Mutating a nanobody against a two-component response regulator

The target is a putative two-component response regulator from Pseudomonadota, possibly a single domain of the protein. The site is a mostly helical surface that mixes charged, polar and hydrophobic side chains.

Target sequence: MNVKREIALVVEDEPLIAMLACDLLSDLGYIVFEARTSKEAMEVLTDVEGILILFTDVDLADGSSGVDLAVLAKQQFPTVRIVVTSGRVKPATLPDSVPFIPKPYSRECLTTALRAQLASRNGDSAEA

Starting nanobody: EVQLVESGGGLVQAGGSLRLSCVASGITLEHDILAWYRQPPGNERDWVATIVSDKPNYADSVKGRFTVSRDNAKNTLYLQMNSLEPEDTATYYCWDLEHNIWGQGTLVTVSS

Structure prediction before any mutation:
């Protein structure tokens, strides 16, 4: 009914990967914001109301971890749906409730993960 | 050599106030994402407050009662806690996200 476009934030320090992720999310209809560091990401999350998707790499430009960013963001912005990606193995510290996509990821893999995350209602009820 | 050290905890009556301090050494706090967490006895750590570029945010349970601030000259993060309730009883930790460093914690006990 509403013509509200959903908002996504991509947190990625590799420019080509960031561009591809942003292009894919734009193709899916998202308004897309970018960040390369945890600080930039938290500034965007704080300043831009209604971000629905946080898609973050584990290793960020400021040396911080996207896992730590995801944990803080989930607590501070409980309506945000979070997906984490890495070229390394899935971090042992990543909560099971946060989906992980290994790099390199296909367009289909990312699309499936995003749609599944949105359909699940991310812990709002026992039934989603 | 990088350390965060919390202080200022103690026993306080319900309705009282405490000010917690978190002093950093080996890093400069001014430009980092800083947060306060608390761990009630027997429970997981809960988010309390965050400060990013001098903009604070608070958990709903503490809004209006707690204030986070930073003194750059002293390289210290503060948590002013007013109108304390028994449910605020916990060990309080400061956290620097960029360096992923936690303090050792300071115990706050709120008696009724």
């Amino acid at each position: 009914m509403n013509v509200k476009r959903e908002i996504a934030l991509v947190v990625e320090d590799e420019p080509l990967i960031a561009m591809l992720a942003c292009d894919l999310l734009s193709d899916l209809g998202y308004i897309v914001f970018e960040a390369r560091t945890s600080k930039e990401a938290m500034e965007v999350l704080t300043d831009v109301e209604g971000i629905l998707i946080l898609f973050t790499d584990v290793d960020l430009a400021d040396g911080s971890s996207g896992v730590d960013l995801a944990v803080l963001a989930k607590q501070q912005f409980p309506t945000v749906r979070i997906v984490v990606t890495s070229g390394r193995v899935k971090p042992a510290t990543l909560p099971d409730s946060v989906p992980f996509i290994p790099k390199p990821y296909s367009r289909e893999c990312l699309t499936t993960a995003l749609r599944a995350q949105l359909a699940s209602r991310n812990g709002d009820s026992a039934e989603a | 050599e990088v350390q965060l050290v919390e202080s200022g905890g103690g026993l306080v009556q319900a309705g009282g106030s405490l000010r917690l301090s978190c002093v950093a050494s080996g890093i400069t706090l001014e430009h980092d994402i800083l947060a306060w967490y608390r761990q009630p006895p027997g429970n997981e750590r809960d988010w309390v407050a965050t400060i990013v570029s001098d903009k604070p945010n608070y958990a709903d349970s503490v809004k209006g009662r707690f204030t986070v601030s930073r003194d750059n000259a002293k390289n210290t993060l503060y948590l002013q806690m007013n109108s304390l309730e028994p449910e605020d009883t916990a060990t309080y930790y400061c956290w620097d996200l960029e360096h992923n460093i936690w303090g050792q914690g300071t115990l706050v006990t709120v008696s009724s």

Both chains are numbered sequentially, without an antibody numbering scheme. All structures and binding changes described here are computational predictions, and none has been checked by measurement.

On the target, one helical stretch presents S38, K39, M42, E43, T46 and D47, another presents D68, L69, L72, Q75 and Q76, and a loop adds D62 and S64. The nanobody meets the first stretch mainly with CDR1 and CDR2. Its CDR3 residues W95 and L97 rest on target D68 and L72, while its framework residues Y37 and W47 reach the target's glutamines. Each design below mutates the running best, initially this nanobody, and is compared with it.

The first design is I33V/E98Q. In CDR1, I33 packs against target S38, K39 and M42, and in CDR3, E98 lies near the like charge of target D62. The pair is predicted to strengthen binding and becomes the running best. V33 still touches K39 and M42, and Q98 hydrogen-bonds to S38 and D62. Replacing a repelled carboxylate with a neutral amide is a plausible explanation, although the two mutations are not tested separately.

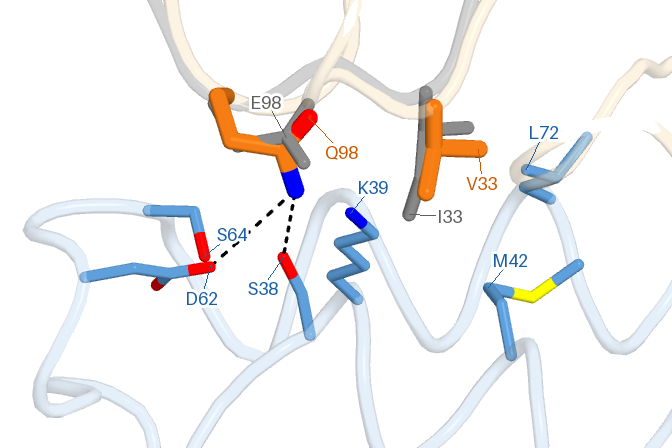
I33V/E98Q near target S38, K39, M42 and D62, with old side chains in gray, new ones in orange and target residues in blue. Each close-up shows one of several predicted models, with close polar atoms joined by dashes; the discussion ignores those that don't recur across predictions.

Next comes T50Y/L97V/N100Y. T50 in CDR2 hydrogen-bonds to target Q76, while in CDR3, L97 now rests on target S38 and D68, and N100 only grazes D68. The design ranks far worse, and no reliable binding arrangement emerges. Two large rings and a shortened leucine may spoil the fit, but the blame cannot be divided.

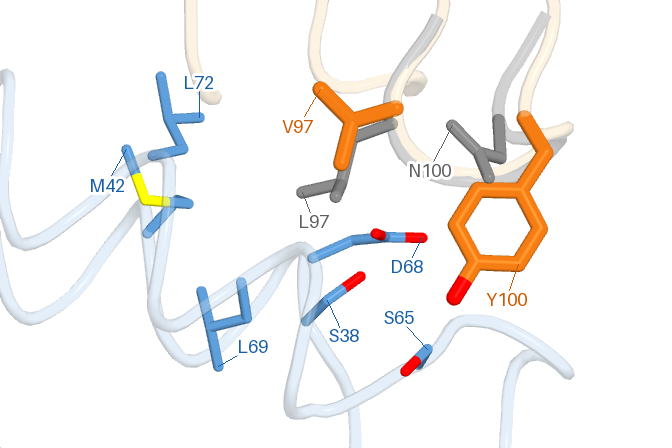
L97V and N100Y overlaid on the earlier pose, near target S38, D68 and L72.

V52K/N57S alters two CDR2 residues: V52, which lies against target M42 and E43, and N57, which lies against target Q76. It scores far below the running best, with its placement on the target uncertain. Lysine might seem a natural partner for E43, but it may suit the hydrophobic M42 poorly.

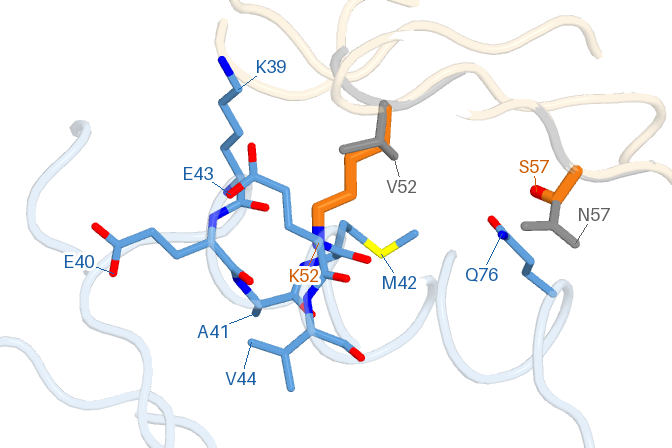
V52K/N57S placed on the earlier pose, near target M42, E43 and Q76.

In K55R/N100S, the CDR2 lysine being replaced forms a salt bridge with target D47, and the asparagine lightly touches target D68. Predicted binding is about unchanged, so the running best stays. R55 bridges to both E43 and D47 and packs on T46, and S100 hydrogen-bonds to D68, while nanobody Y37 loses its packing on Q75. The extra polar contacts bring no net gain, perhaps because exposed groups already interact well with water.

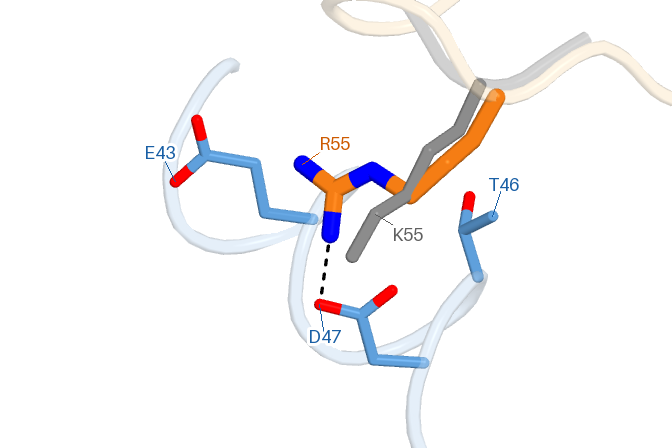
K55R beside target E43, T46 and D47.

V33P/V52I/N100M changes the valine on target K39 and M42, the valine on M42 and E43, and the asparagine at the edge of D68. The combination is predicted to be very harmful and gives no dependable model of the complex. Proline restricts the backbone and removes an amide hydrogen, so it could distort CDR1, though the other mutations may contribute.

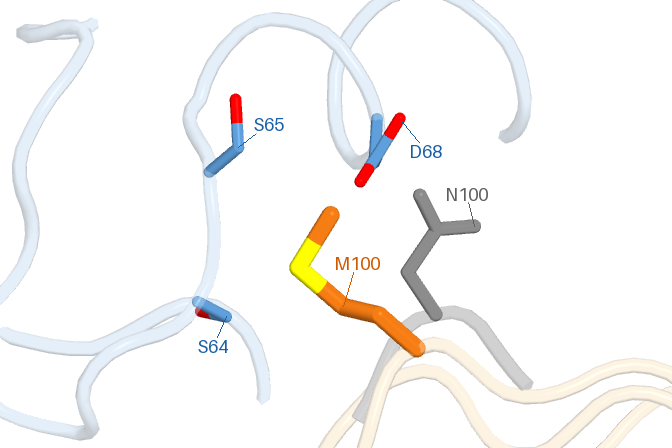
N100M superimposed on the earlier pose, near target S64, S65 and D68.

K55S/Q98G replaces the lysine paired with target D47 and the glutamine bonded to target S38 and D62. The modelled interface deteriorates sharply. S55 only brushes T46, G98 has faint contact with S38, G63 and S64, and nanobody Y37 no longer packs on Q75. These small residues probably cannot span the distances that the longer side chains cover.

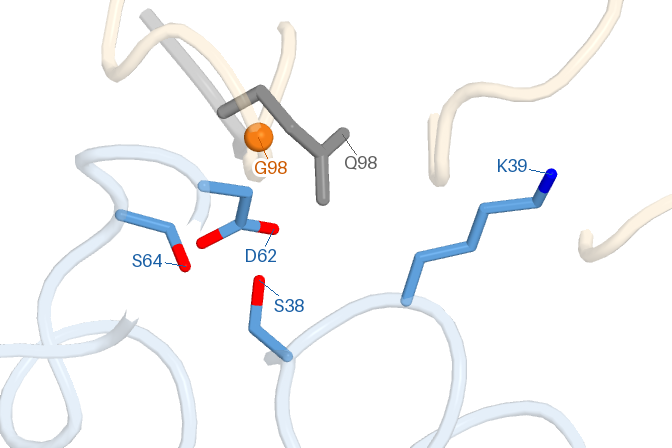
Q98G near target S38, K39, D62 and S64.

The design S53P/N57R acts on CDR2, where S53 hydrogen-bonds to target E43 and N57 touches target Q76. It ranks far worse and cannot be positioned with confidence. Proline lacks the serine hydroxyl and may reshape the loop, and arginine may be too long for the space beside Q76.

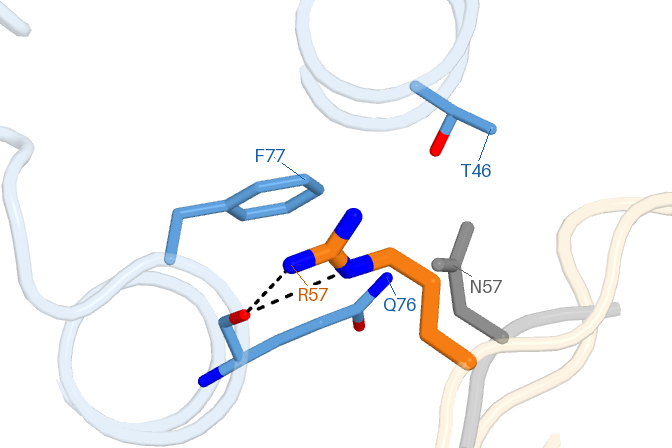
N57R near target T46, Q76 and F77.

T50S/K55H/L97M changes the threonine bonded to target Q76, the lysine paired with D47 and the leucine on S38 and D68. It is predicted to weaken binding greatly. S50 keeps the hydrogen bond, and M97 reaches S38, M42 and L72 but leaves D68. H55 packs on T46 without a salt bridge. Histidine is shorter than lysine and usually uncharged, and the lost pairing with D47, shared with the K55S design, is a likely contributor.

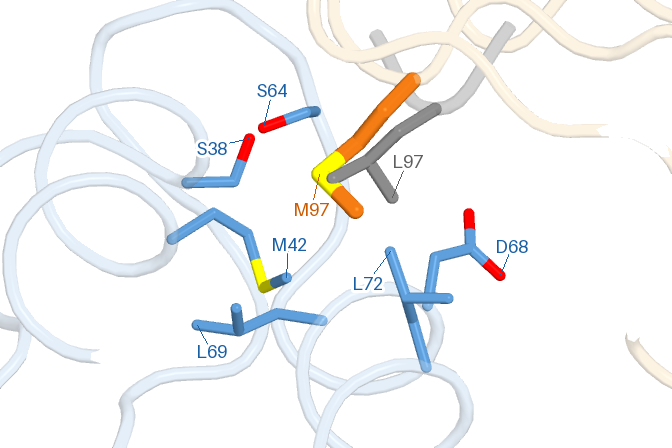
L97M among target S38, M42, D68 and L72.

In H31K/T50N/L97T, the CDR1 histidine hydrogen-bonds through its backbone to target K39, the threonine bonds to Q76, and the leucine lies on S38 and D68. The design scores far below the running best and has no convincing bound pose. A lysine near K39 could be repelled, and threonine offers less hydrophobic surface than leucine, but neither effect is isolated.

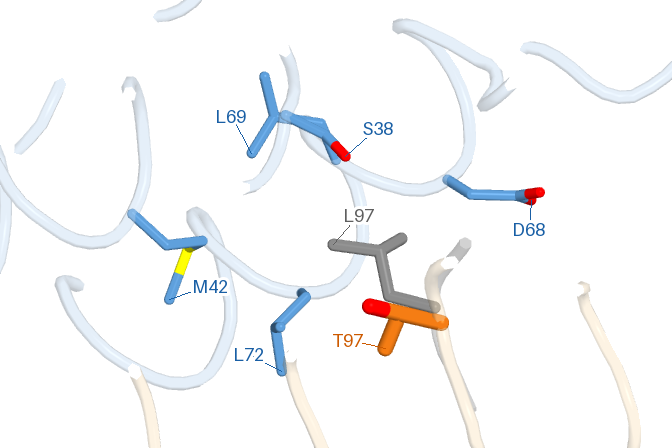
L97T laid over the earlier pose, near target S38, D68 and L72.

V52I alone adds a methylene group to the valine on target M42 and E43. It ranks worse. I52 keeps those contacts and also reaches K39, but the neighboring nanobody S53 loses its hydrogen bond to E43. The larger side chain seems to gain packing at its neighbor's expense.

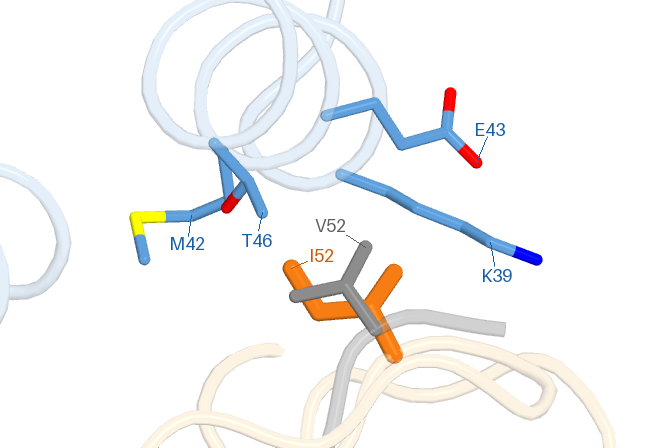
V52I beside target K39, M42, E43 and T46.

D32E lengthens a CDR1 residue that has no steady contact with the target. The modelled interface improves, and the mutation joins the running best. E32 makes no steady contact either. Elsewhere, nanobody N100 now packs on target D68, while Q98 loses its hydrogen bonds to target S38 and D62. These contacts do not explain the gain, which may be an indirect effect of loop shape.

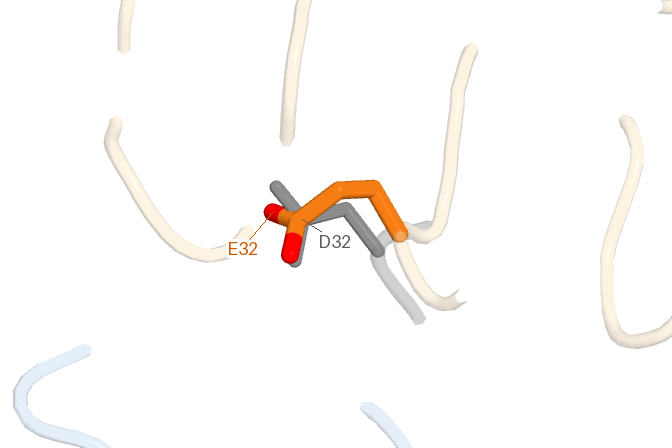
D32E, with no target residue close enough to be drawn.

S53D/N57Q/L97V replaces the serine bonded to target E43, the asparagine on Q76 and the leucine on S38 and D68. It is predicted to be strongly harmful, and the way it would bind is unresolved. L97V has now appeared in two such designs, which casts suspicion on the shorter side chain without proving it responsible.

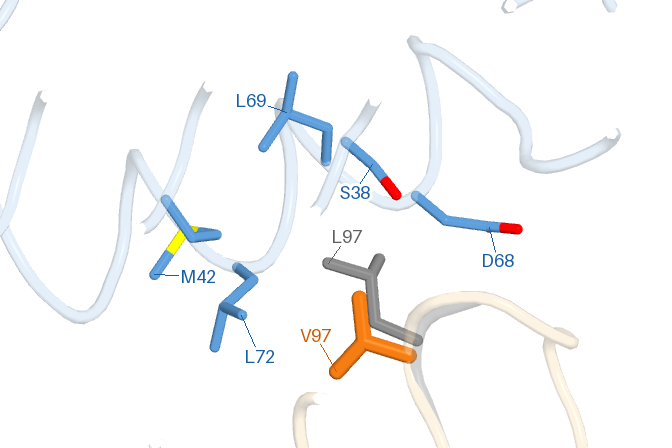
L97V set onto the earlier pose, near target S38, M42, D68 and L72.

V52I is now tried on the background containing E32, where the valine still touches target M42 and E43. Again it scores below the running best. This time I52 packs only on M42, and nanobody S53 once more loses its bond to E43. The same loss on two backgrounds suggests that isoleucine disturbs the local fit of CDR2.

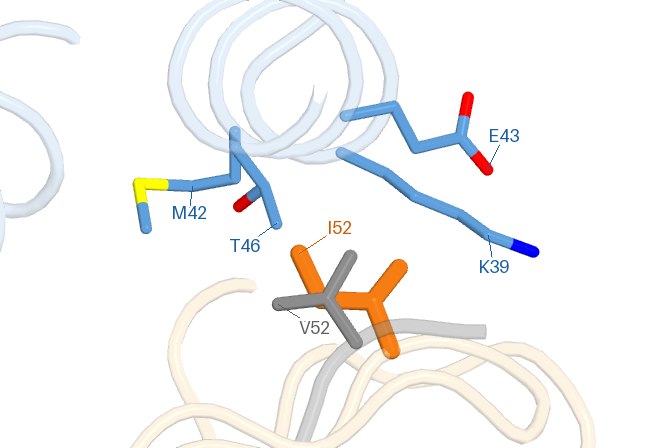
V52I on the E32 background, near target K39, M42 and E43.

L29V/H31D/S53D combines changes at L29, a CDR1 residue without steady target contact, H31, whose backbone bonds to target K39, and S53, which bonds to target E43. The design is predicted to strengthen binding and becomes the running best. V29 makes no steady contact, D31 keeps the backbone bond, and nanobody N100 loses a hydrogen bond to D68. D53 forms a salt bridge with K39 while packing against the like-charged E43. Attraction to K39 may outweigh that repulsion, though the gain belongs to all three mutations together. Evidently the earlier S53D/N57Q/L97V result did not rule out aspartate here.

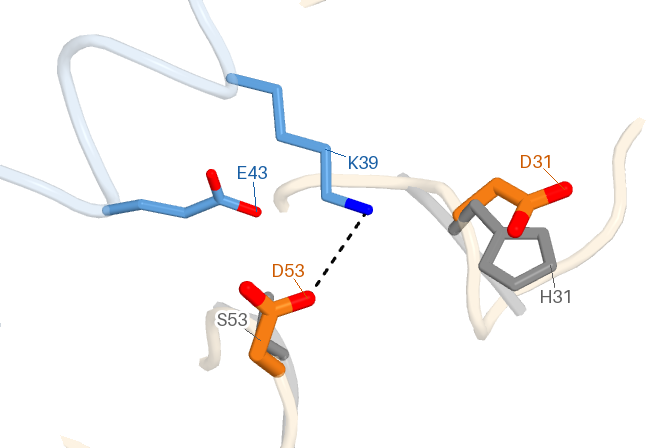
S53D and H31D beside target K39 and E43.

In T50H/N100R, the threonine both bonds to and packs on target Q76, and the asparagine packs on target D68. The design ranks far worse, with no trustworthy placement. Both new side chains are bulkier, and either could crowd the interface.

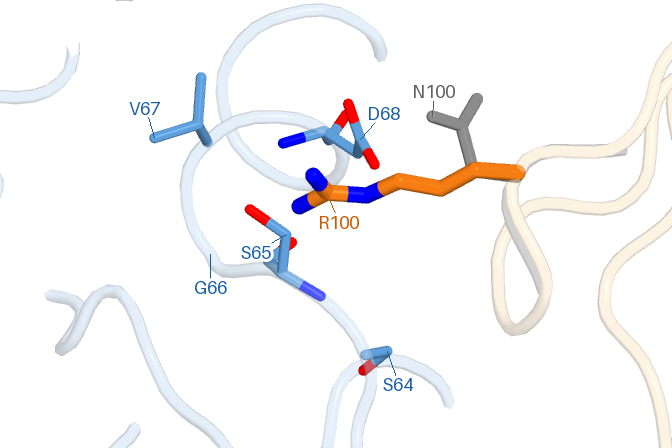
N100R overlaid on the earlier pose, near target S64, S65 and D68.

N100R by itself replaces the same asparagine on target D68. It is predicted to weaken binding greatly. R100 does form a salt bridge with D68, but nanobody D31 loses its backbone bond to K39, and V52 loses contact with M42 and E43. Accommodating the long arginine apparently shifts the nanobody, so a favorable local pair costs contacts across the site.

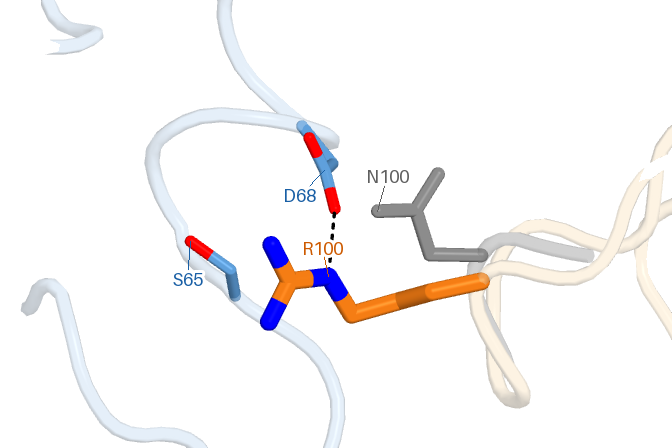
N100R beside target S65 and D68.

Q98R/N100Q changes a glutamine that now only skims target S38, K39, D62 and S64, along with the asparagine on D68. The modelled interface deteriorates. R98 packs on D62 without forming a salt bridge, and Q100 packs on D68 as asparagine did. The contacts offer no clear reason, although the new positive charge may sit unfavorably near K39.

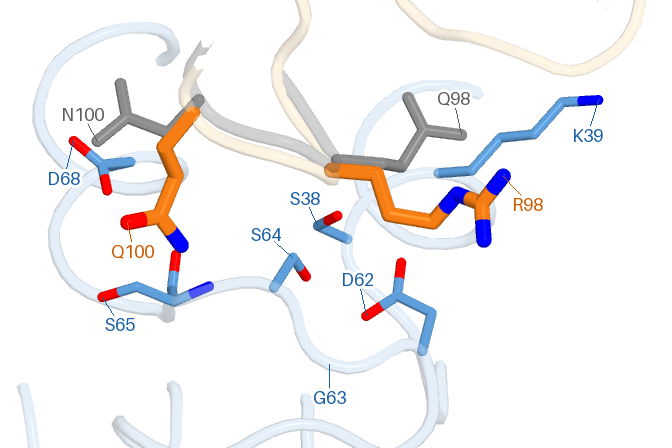
Q98R/N100Q near target K39, D62, S64 and D68.

T50Y/W95N replaces the threonine on target Q76 and the CDR3 tryptophan on target D68 and L72. It scores far below the running best and yields no credible complex. Asparagine cannot supply the broad surface of an indole ring, and tyrosine may be too large at position 50, so either mutation could account for the result.

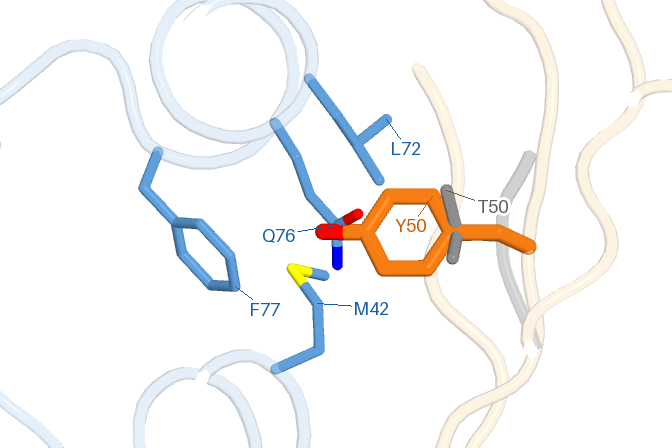
T50Y placed on the earlier pose, near target M42, L72 and Q76.

D31L/D53Y changes the two aspartates that engage target K39, one through its backbone and the other through a salt bridge. The pair is predicted to be very harmful, and the binding pose becomes uncertain. Exchanging both negative charges for larger, more hydrophobic groups probably suits this charged patch poorly.

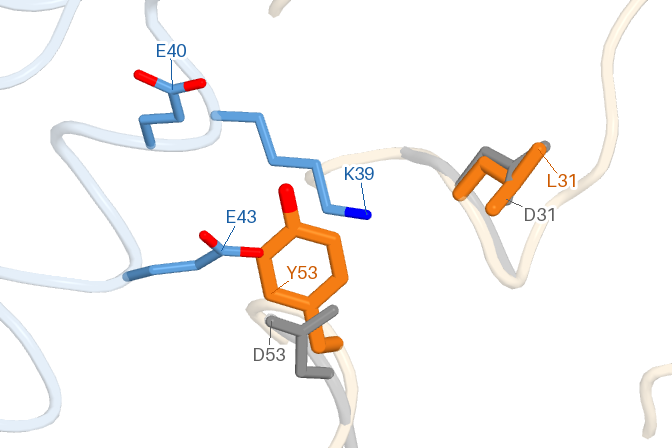
D53Y and D31L superimposed on the earlier pose, near target K39, E40 and E43.

The best design overall is therefore L29V/H31D/D32E/I33V/S53D/E98Q. It ranks far better than the starting nanobody, and its interface is predicted with confidence.

Final nanobody: EVQLVESGGGLVQAGGSLRLSCVASGITVEDEVLAWYRQPPGNERDWVATIVDDKPNYADSVKGRFTVSRDNAKNTLYLQMNSLEPEDTATYYCWDLQHNIWGQGTLVTVSS

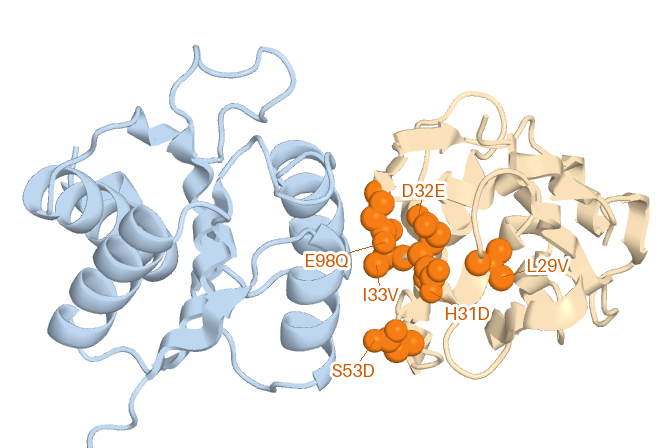
The final complex, with the target in pale blue, the nanobody in pale orange and side chains that differ from the start as orange spheres.

For this target, the predictions favor a binder that matches the charges along the first helix. Nanobody D53 pairs with target K39, supported by the backbone of D31, and a long positive side chain at position 55, lysine or arginine, pairs with target D47. Compact valines at positions 33 and 52 cover target M42. Glutamate is preferred to aspartate at position 32, for reasons the contacts leave open.

Toward the second helix, the predictions favor keeping large hydrophobic residues in CDR3, with W95 on target D68 and L72 and L97 on S38, D68 and L69. Target Q75 and Q76 are met by the aromatic framework residues Y37 and W47 and the small polar T50 and N57. Neutral glutamine at position 98 and a small polar residue at position 100 appear to suit the region around target D62 and D68.

The clearest mutations to avoid are V52I and N100R, each predicted to be harmful on its own. Designs with rings at position 50, prolines in CDR1 or CDR2, smaller residues at 95 or 97, or no positive charge at 55 also rank poorly, though that evidence comes from combined mutations. In these models, an added contact or salt bridge is no gain if it displaces the rest of the interface.